# Mutating a nanobody against a pyrophosphokinase

Our target was 2-amino-4-hydroxy-6-hydroxymethyldihydropteridine pyrophosphokinase from Oceanospirillales: MTRVLNDTFAQVYIGLGSNLDDPVAQLDAAIGWLQSEAHVSLLVVSGYYATAPIGGPPDQPDFVNAVAEISTRLTPESLLAALQQIEARQQRERKERWGPRTLDLDILLYGEERISLPNLTIPHPRMKERAFVLVPLADLVPDDLELDGQPLAYWLKQVADQAITAL

Our starting nanobody, numbered sequentially along its chain, was: EVQLVESGGGVVQPGGSLRLSCAASGFVLQFRLMAWYRQAAGIERELIASIKQPDGTDYVDSVKGRFTISRDNSENTMYLQMNSLRAEDTGLYYCARIKSGLGLPDYWGQGTLVTVSS

Here is the predicted structure of the unmutated complex.
């Protein structure tokens, strides 16, 4: 698989999430894979945040979410492919090979670019509605970052009633 | 722009009480790890209390049971209720926002002076 590189580095924010098979350990493992990924420099990781599952079977573990800030020359499509490979590695290592996914990795922001491809939309289209994305993202981004012409604080106020626990 | 503004410091006798306030602007205080630090003369700032979403609090042993950190999310304001004050509590009190990925403060207020003397 050929990785495509730009001439310049982009500052990128990756959302990480899991609620299966020890979600904290899943995030720790994914961060380890990001650290070892060719053409990716891991700069900083947010705190971990837990949210209760809504409307699922009893005894579901909490969802755990974080955001990672990386620097990369990978194009958005090549970065997506690299993230999908990490997800696949963690799926192969799970105890139940054919069950639901144990890890989700999403590109939230890729520099200041707007990208609209059939399988990749950046900025991530639903992050403005989700405390479990916005809260860890707020740990890392500049306080004056705007999404759709509004500062991050505006969007955070819209999700203030979503329960979320800093771990 | 981020600002933190402390108030409520003053002079009090041993055994007295004070309530410090930290008004925040430029960010949503509710979702951030926030802390109070104290600086006595000739000593570096020390963390004394912290608060995180939703109600996680932590205190150093020297203030545990006497000080209470809290916040009012609708006012975007953090508080420190200080009871049973002692002379060794004298110092400059700062509120801080902590960058949770690094565990280090990224913004400070100007500080408010608390003097405990007979």
């Amino acid at each position: 698989m050929t990785r495509v590189l730009n001439d310049t580095f982009a500052q990128v924010y990756i959302g990480l999430g899991s609620n299966l098979d020890d979600p904290v350990a899943q995030l720790d493992a994914a961060i380890g894979w990001l650290q070892s990924e060719a053409h990716v420099s891991l700069l900083v990781v947010s705190g971990y945040y837990a949210t209760a599952p809504i409307g699922g079977p009893p005894d579901q573990p909490d969802f755990v979410n974080a955001v990672a800030e990386i620097s990369t020359r990978l194009t958005p499509e090549s970065l997506l492919a690299a993230l999908q490979q990490i997800e696949a590695r963690q799926q192969r290592e799970r105890k139940e090979r054919w069950g639901p996914r144990t890890l989700d990795l999403d590109i939230l922001l890729y520099g200041e670019e707007r990208i609209s491809l059939p399988n990749l939309t950046i900025p991530h289209p639903r992050m403005k509605e989700r405390a479990f994305v916005l809260v860890p993202l707020a740990d890392l981004v500049p306080d004056d970052l705007e999404l759709d012409g509004q500062p991050l604080a505006y969007w955070l106020k819209q999700v203030a009633d979503q329960a979320i626990t800093a771990l | 722009e981020v600002q933190l503004v402390e108030s409520g410091g003053g002079v009090v006798q041993p055994g007295g009480s004070l309530r410090l306030s930290c008004a925040a602007s430029g960010f949503v205080l509710q979702f951030r790890l926030m802390a109070w630090y104290r600086q006595a003369a000739g000593i570096e700032r020390e963390l004394i209390a912290s608060i995180k979403q939703p109600d996680g609090t932590d205190y150093v042993d020297s203030v545990k049971g006497r000080f209470t950190i809290s916040r009012d999310n609708s006012e975007n304001t953090m508080y420190l209720q200080m009871n049973s004050l002692r002379a060794e509590d004298t110092g400059l009190y700062y509120c801080a926002r902590i960058k949770s990925g690094l565990g280090l403060p990224d913004y400070w207020g100007q500080g408010t002076l608390v003097t405990v003397s007979s």

Every structure and effect that follows was a computational prediction rather than a measurement.

## F31Y and S100L

Let's begin with a double mutation, taking the starting nanobody as the reference. In its CDR1 loop, F31 nestled among the target's V135, L156, A160 and I164. In CDR3, S100 hydrogen-bonded to target D139.

The variant was predicted to bind far worse, so we kept the reference. It could not be placed reliably on the target. A tyrosine hydroxyl may have suited that greasy patch poorly, but we could not separate its effect from the leucine's.

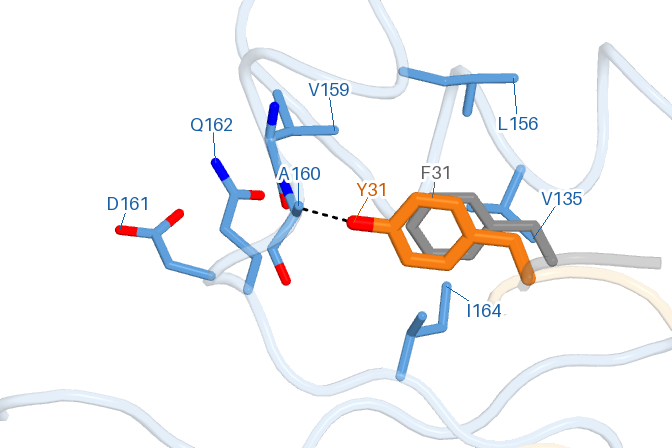
F31Y, with the old side chain gray and the new one orange, among target residues in blue, including V135, L156, A160 and I164. These views use one predicted model apiece and draw its polar contacts as dashes; the discussion ignores those that don't recur across predictions.

## L102I

The binder's L102, in CDR3, only grazed target V44. Changing it to isoleucine left predicted affinity about the same, and the reference stayed. Isoleucine grazed V44 too, although the binder's S100 lost its hydrogen bond to target D139. Such a marginal contact probably made little distinction between two similar hydrophobic side chains.

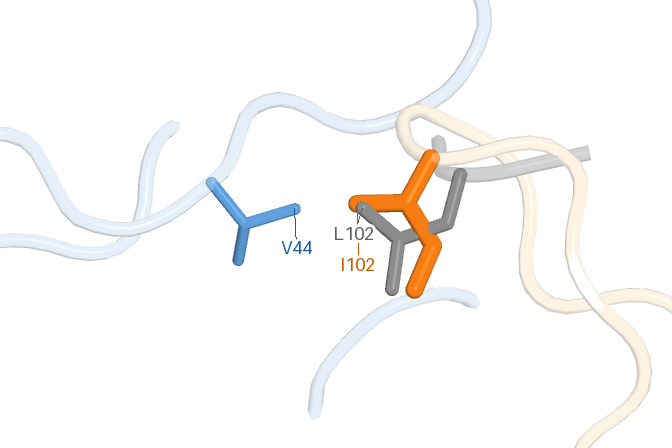
L102I beside target V44.

## Q53V and K99R

Now take two loops at once. In CDR2, Q53 rested against target I164 and shared a backbone-to-backbone hydrogen bond with A166. In CDR3, K99 just brushed target D139 and L140.

The result was a large predicted gain, and this variant became the reference. V53 kept both of the glutamine's contacts, while R99 hydrogen-bonded to the backbone of target D139 and L140. The binder's Q30 and F31 also settled against target A160 and V159, respectively. Valine plausibly suited its hydrophobic neighbour, and arginine offers more hydrogen-bond donors than lysine, but neither mutation could take the credit alone.

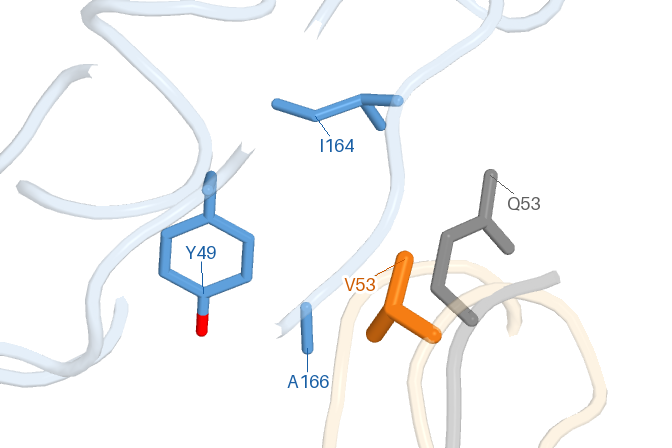
Q53V with target Y49, I164 and A166.

## V53M

What about methionine in place of the binder's V53, which lay against target I164? Predicted affinity decreased, so valine stayed.

M53 kept the backbone bond and actually touched more of the target: Y49, V135, I164, T165 and A166. However, the binder's Q30 and F31 lost their recently added contacts, and S100 lost its hydrogen bond. The longer side chain may have nudged the other loops out of position.

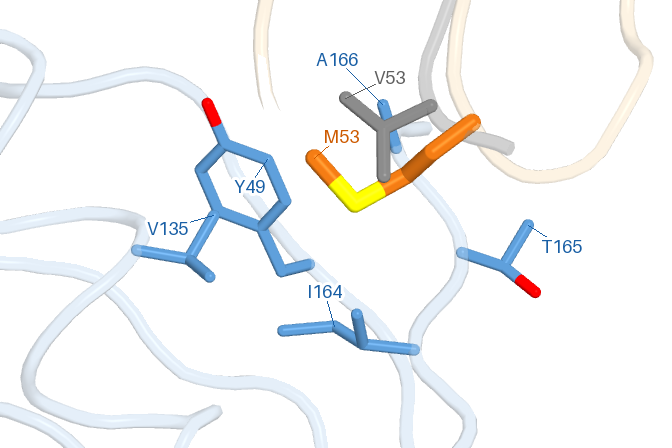
V53M among target Y49, V135, I164, T165 and A166.

## R97Q

At the base of CDR3, R97 formed a salt bridge with target D143. Glutamine there was predicted to diminish binding sharply and was not kept. Q97 made no lasting contact with the target, although the binder's F27 now met D143. The likely cost was the charge pair, which a neutral amide cannot supply.

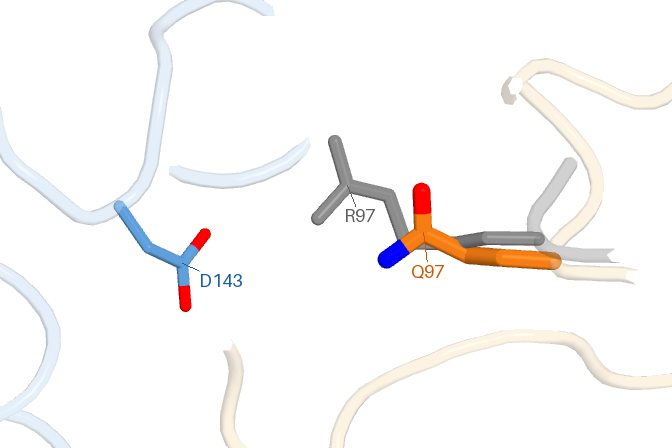
R97Q near target D143.

## F31I and G101Y

This variant changed the binder's F31, which sat among target V135, L156, V159, A160 and I164, together with CDR3's G101, which skimmed target V45, S46 and G47.

The pair brought a large predicted loss, leaving the reference unchanged. No dependable binding arrangement emerged. Isoleucine might have filled the phenylalanine's space poorly, but with two mutations we could not assign the blame.

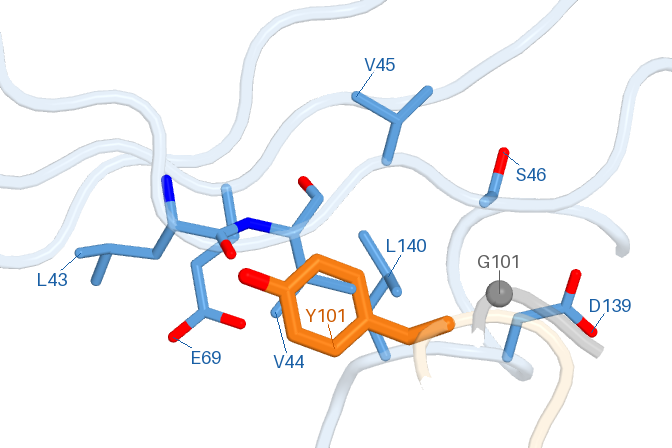
G101Y, overlaid on the reference's pose, with target residues including V44, S46, D139 and L140.

## R32N

Back in CDR1, R32 hydrogen-bonded to the backbone of target A138. With asparagine instead, the nanobody was predicted to bind much worse, and we retained arginine. The variant's position on the target was uncertain, so we could only suspect that asparagine was too short to reach A138.

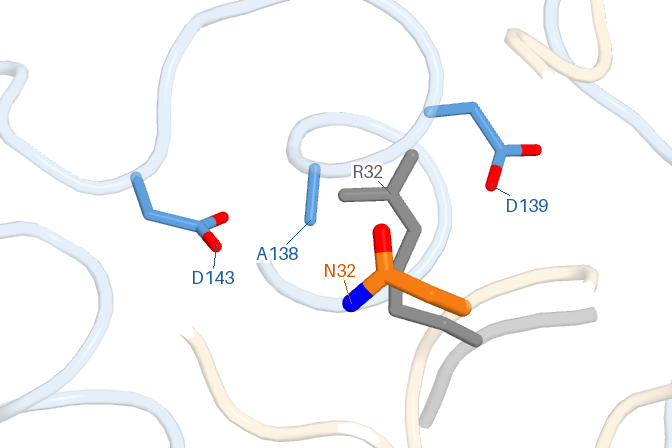
R32N with target A138, D139 and D143.

## P54Y

In CDR2, P54 leaned on target T165. Predicted affinity fell steeply with tyrosine there, and the reference held. Again we had no trustworthy complex to inspect. Proline is compact and restricts the backbone, so either added bulk or a looser loop could have been responsible.

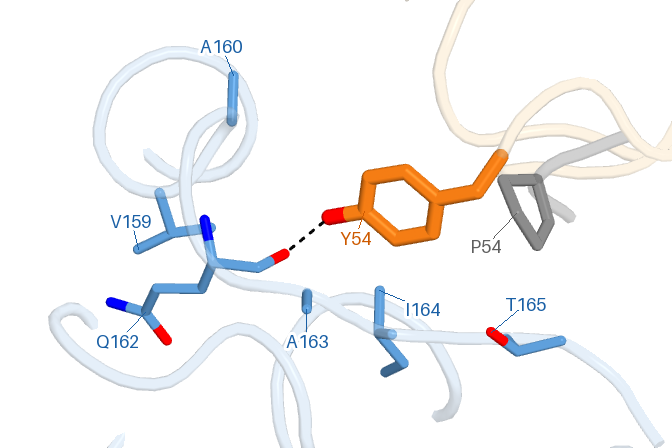
P54Y near target residues including Q162, I164 and T165.

## S100E

Next, glutamate replaced the binder's S100, a hydrogen-bond partner of target D139. This was predicted to boost binding, and the variant became the reference.

E100 gave up that bond and lay against target G47. These contacts did not readily explain the result, particularly with a negative charge introduced near an aspartate. They did suggest that the serine's bond was dispensable.

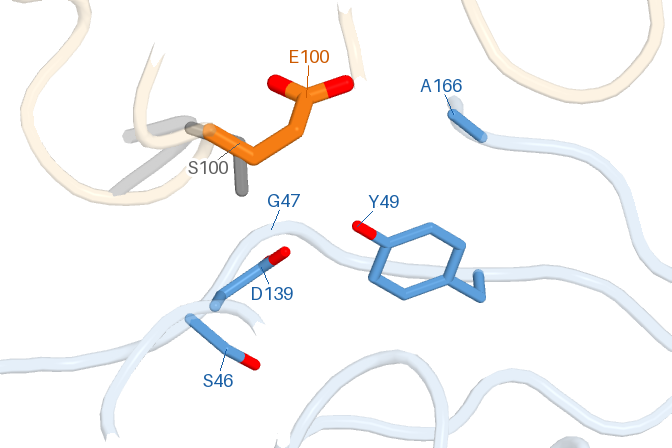
S100E with target S46, G47, Y49, D139 and A166.

## V53F

We returned to the binder's V53, still beside target I164 and backbone-bonded to A166. Phenylalanine produced a large predicted loss and was dropped. The variant had no convincing placement, but recall the methionine: both larger replacements fared worse than valine, which suggested limited room here.

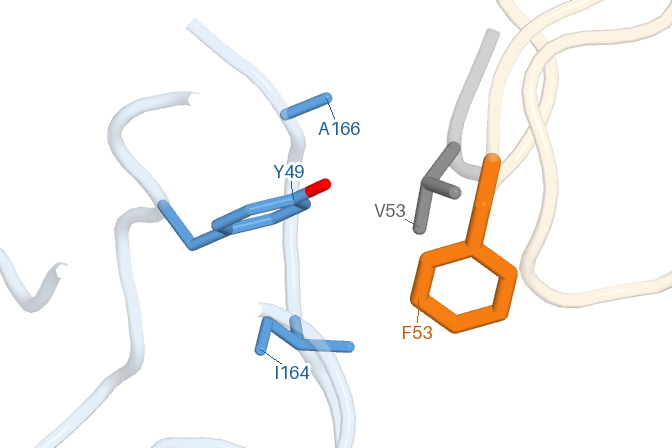
V53F with target Y49, I164 and A166.

## R32Y

In the current reference, the binder's R32 both hydrogen-bonded to the backbone of target A138 and formed a salt bridge with D143. Tyrosine made essentially no difference to predicted binding, so the reference stood.

Y32 lost both polar interactions but rested against A138. Meanwhile, the binder's R99 gained contact with target D139 and a bond to the backbone of V141, and the binder's D106 came close to the like-charged target D143. Gains and losses may have cancelled. Taken with asparagine, this hinted that reach mattered more than charge at position 32.

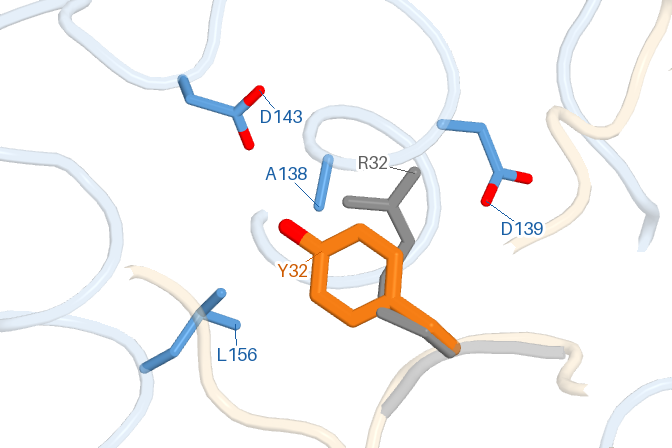
R32Y with target A138, D139, D143 and L156.

## V28Y

CDR1's V28 sat against a target helix, touching A153, L156 and K157. The tyrosine variant was predicted to bind far worse, and valine remained.

Y28 still met A153 and K157 but lost L156. Nearby, the binder's Q30 lost its hold on target A160, and F31 parted from target V135. The large ring probably propped CDR1 away from the surface.

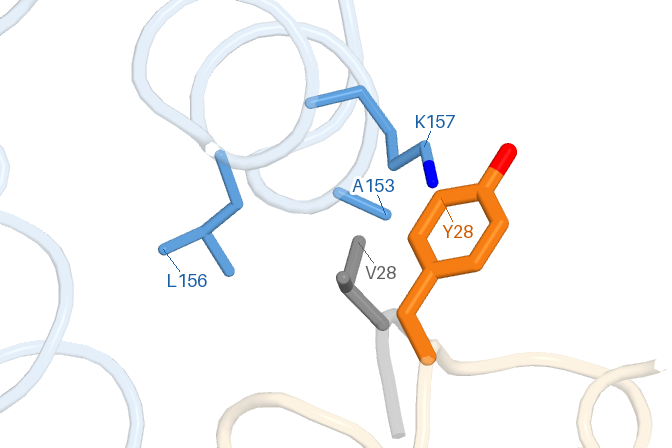
V28Y beside target A153, L156 and K157.

## R97P

Here proline replaced the binder's R97, the salt-bridge partner of target D143. Predicted affinity decreased greatly, and we set the variant aside.

P97 had no persistent target contact. The binder's R99 now paired with D143, its F27 touched that same aspartate, and its L104 met target L140, yet these did not compensate. Proline may have distorted the loop, but the glutamine result pointed to a shared cause: losing the salt bridge from this particular position.

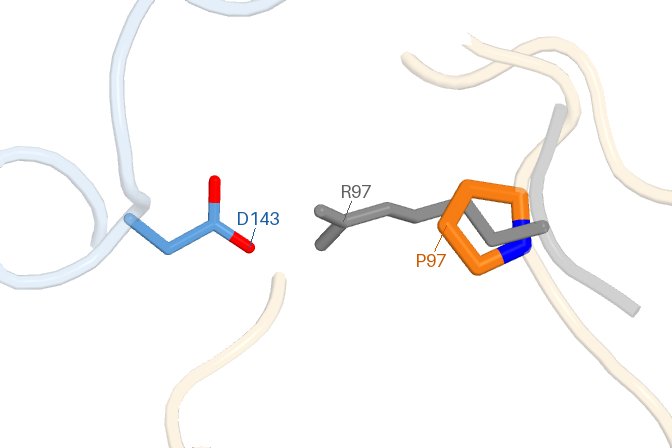
R97P near target D143.

## G101Y

Now consider G101Y alone. The binder's glycine made only glancing contact with target V45, S46, G47 and D139. The variant was predicted to bind better and became the reference.

Y101 spread across target V44, S46, D139 and L140, and the binder's E100 and Y101 both gained backbone hydrogen bonds to D139. The ring likely covered surface that glycine had left bare. This cast suspicion on F31I in the earlier pair, although that variant also lacked S100E.

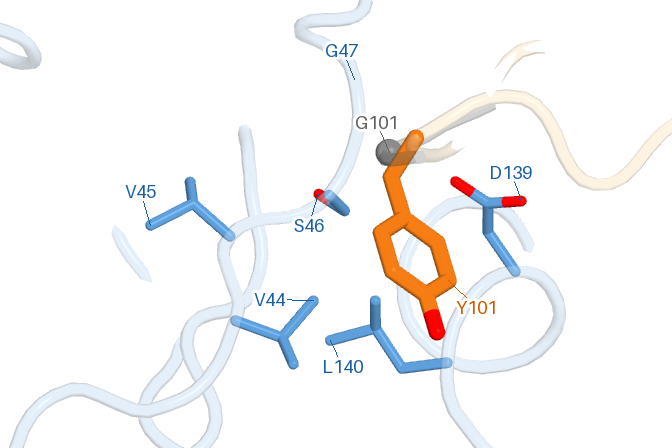
G101Y among target V44, V45, S46, G47, D139 and L140.

## R99S

The binder's R99 hydrogen-bonded to the backbone of target D139. Shortening it to serine was predicted to diminish binding severely, so arginine stayed.

S99 made no stable target contact. The binder's E100 now pressed against D139, but both E100 and Y101 lost their backbone bonds to it. The long arginine therefore seemed to anchor this whole stretch of CDR3.

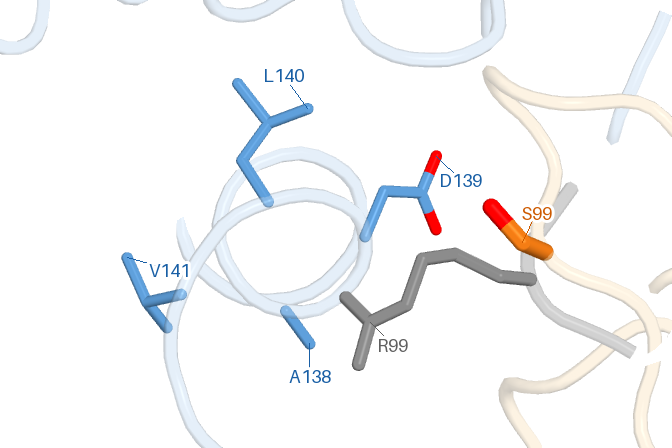
R99S with target A138, D139, L140 and V141.

## Q53V, K99R, S100E and G101Y together

The best design carried these four mutations. Its interface was modelled with confidence, and it was predicted to bind far better than the start.

Its sequence was: EVQLVESGGGVVQPGGSLRLSCAASGFVLQFRLMAWYRQAAGIERELIASIKVPDGTDYVDSVKGRFTISRDNSENTMYLQMNSLRAEDTGLYYCARIREYLGLPDYWGQGTLVTVSS

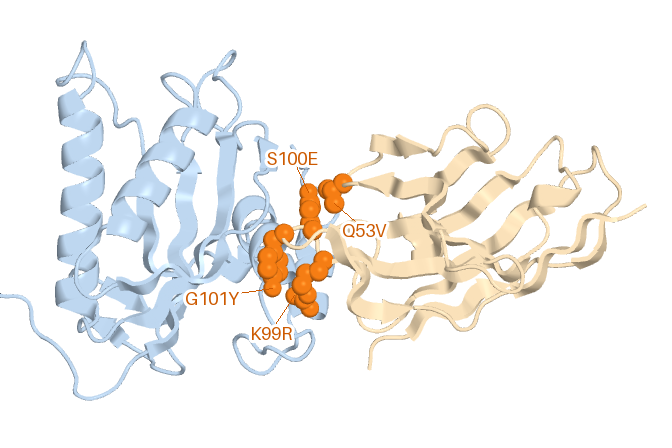
The final complex, with the target pale blue, the binder pale orange, and the side chains changed by Q53V, K99R, S100E and G101Y as orange spheres.

So what did this target want from a binder? In CDR1, the predictions favored a compact hydrophobic V28 against the target helix and F31 in the patch around target V135, L156 and I164. Binder position 32 accepted either arginine or tyrosine. In CDR2, they favored a small V53 and P54 alongside target I164 to A166.

In CDR3, they favored R97 for the salt bridge to target D143 and R99 to reach the backbone of target D139. Glutamate was preferred to serine at binder position 100, for unclear reasons, and tyrosine at 101 covered target V44 and L140.

The changes to avoid, by these predictions, were extra bulk at binder positions 28, 53 and 54, a short side chain at 32, and loss of the arginine at 97 or 99. Replacing the binder's F31 also looked risky, though it was never changed alone.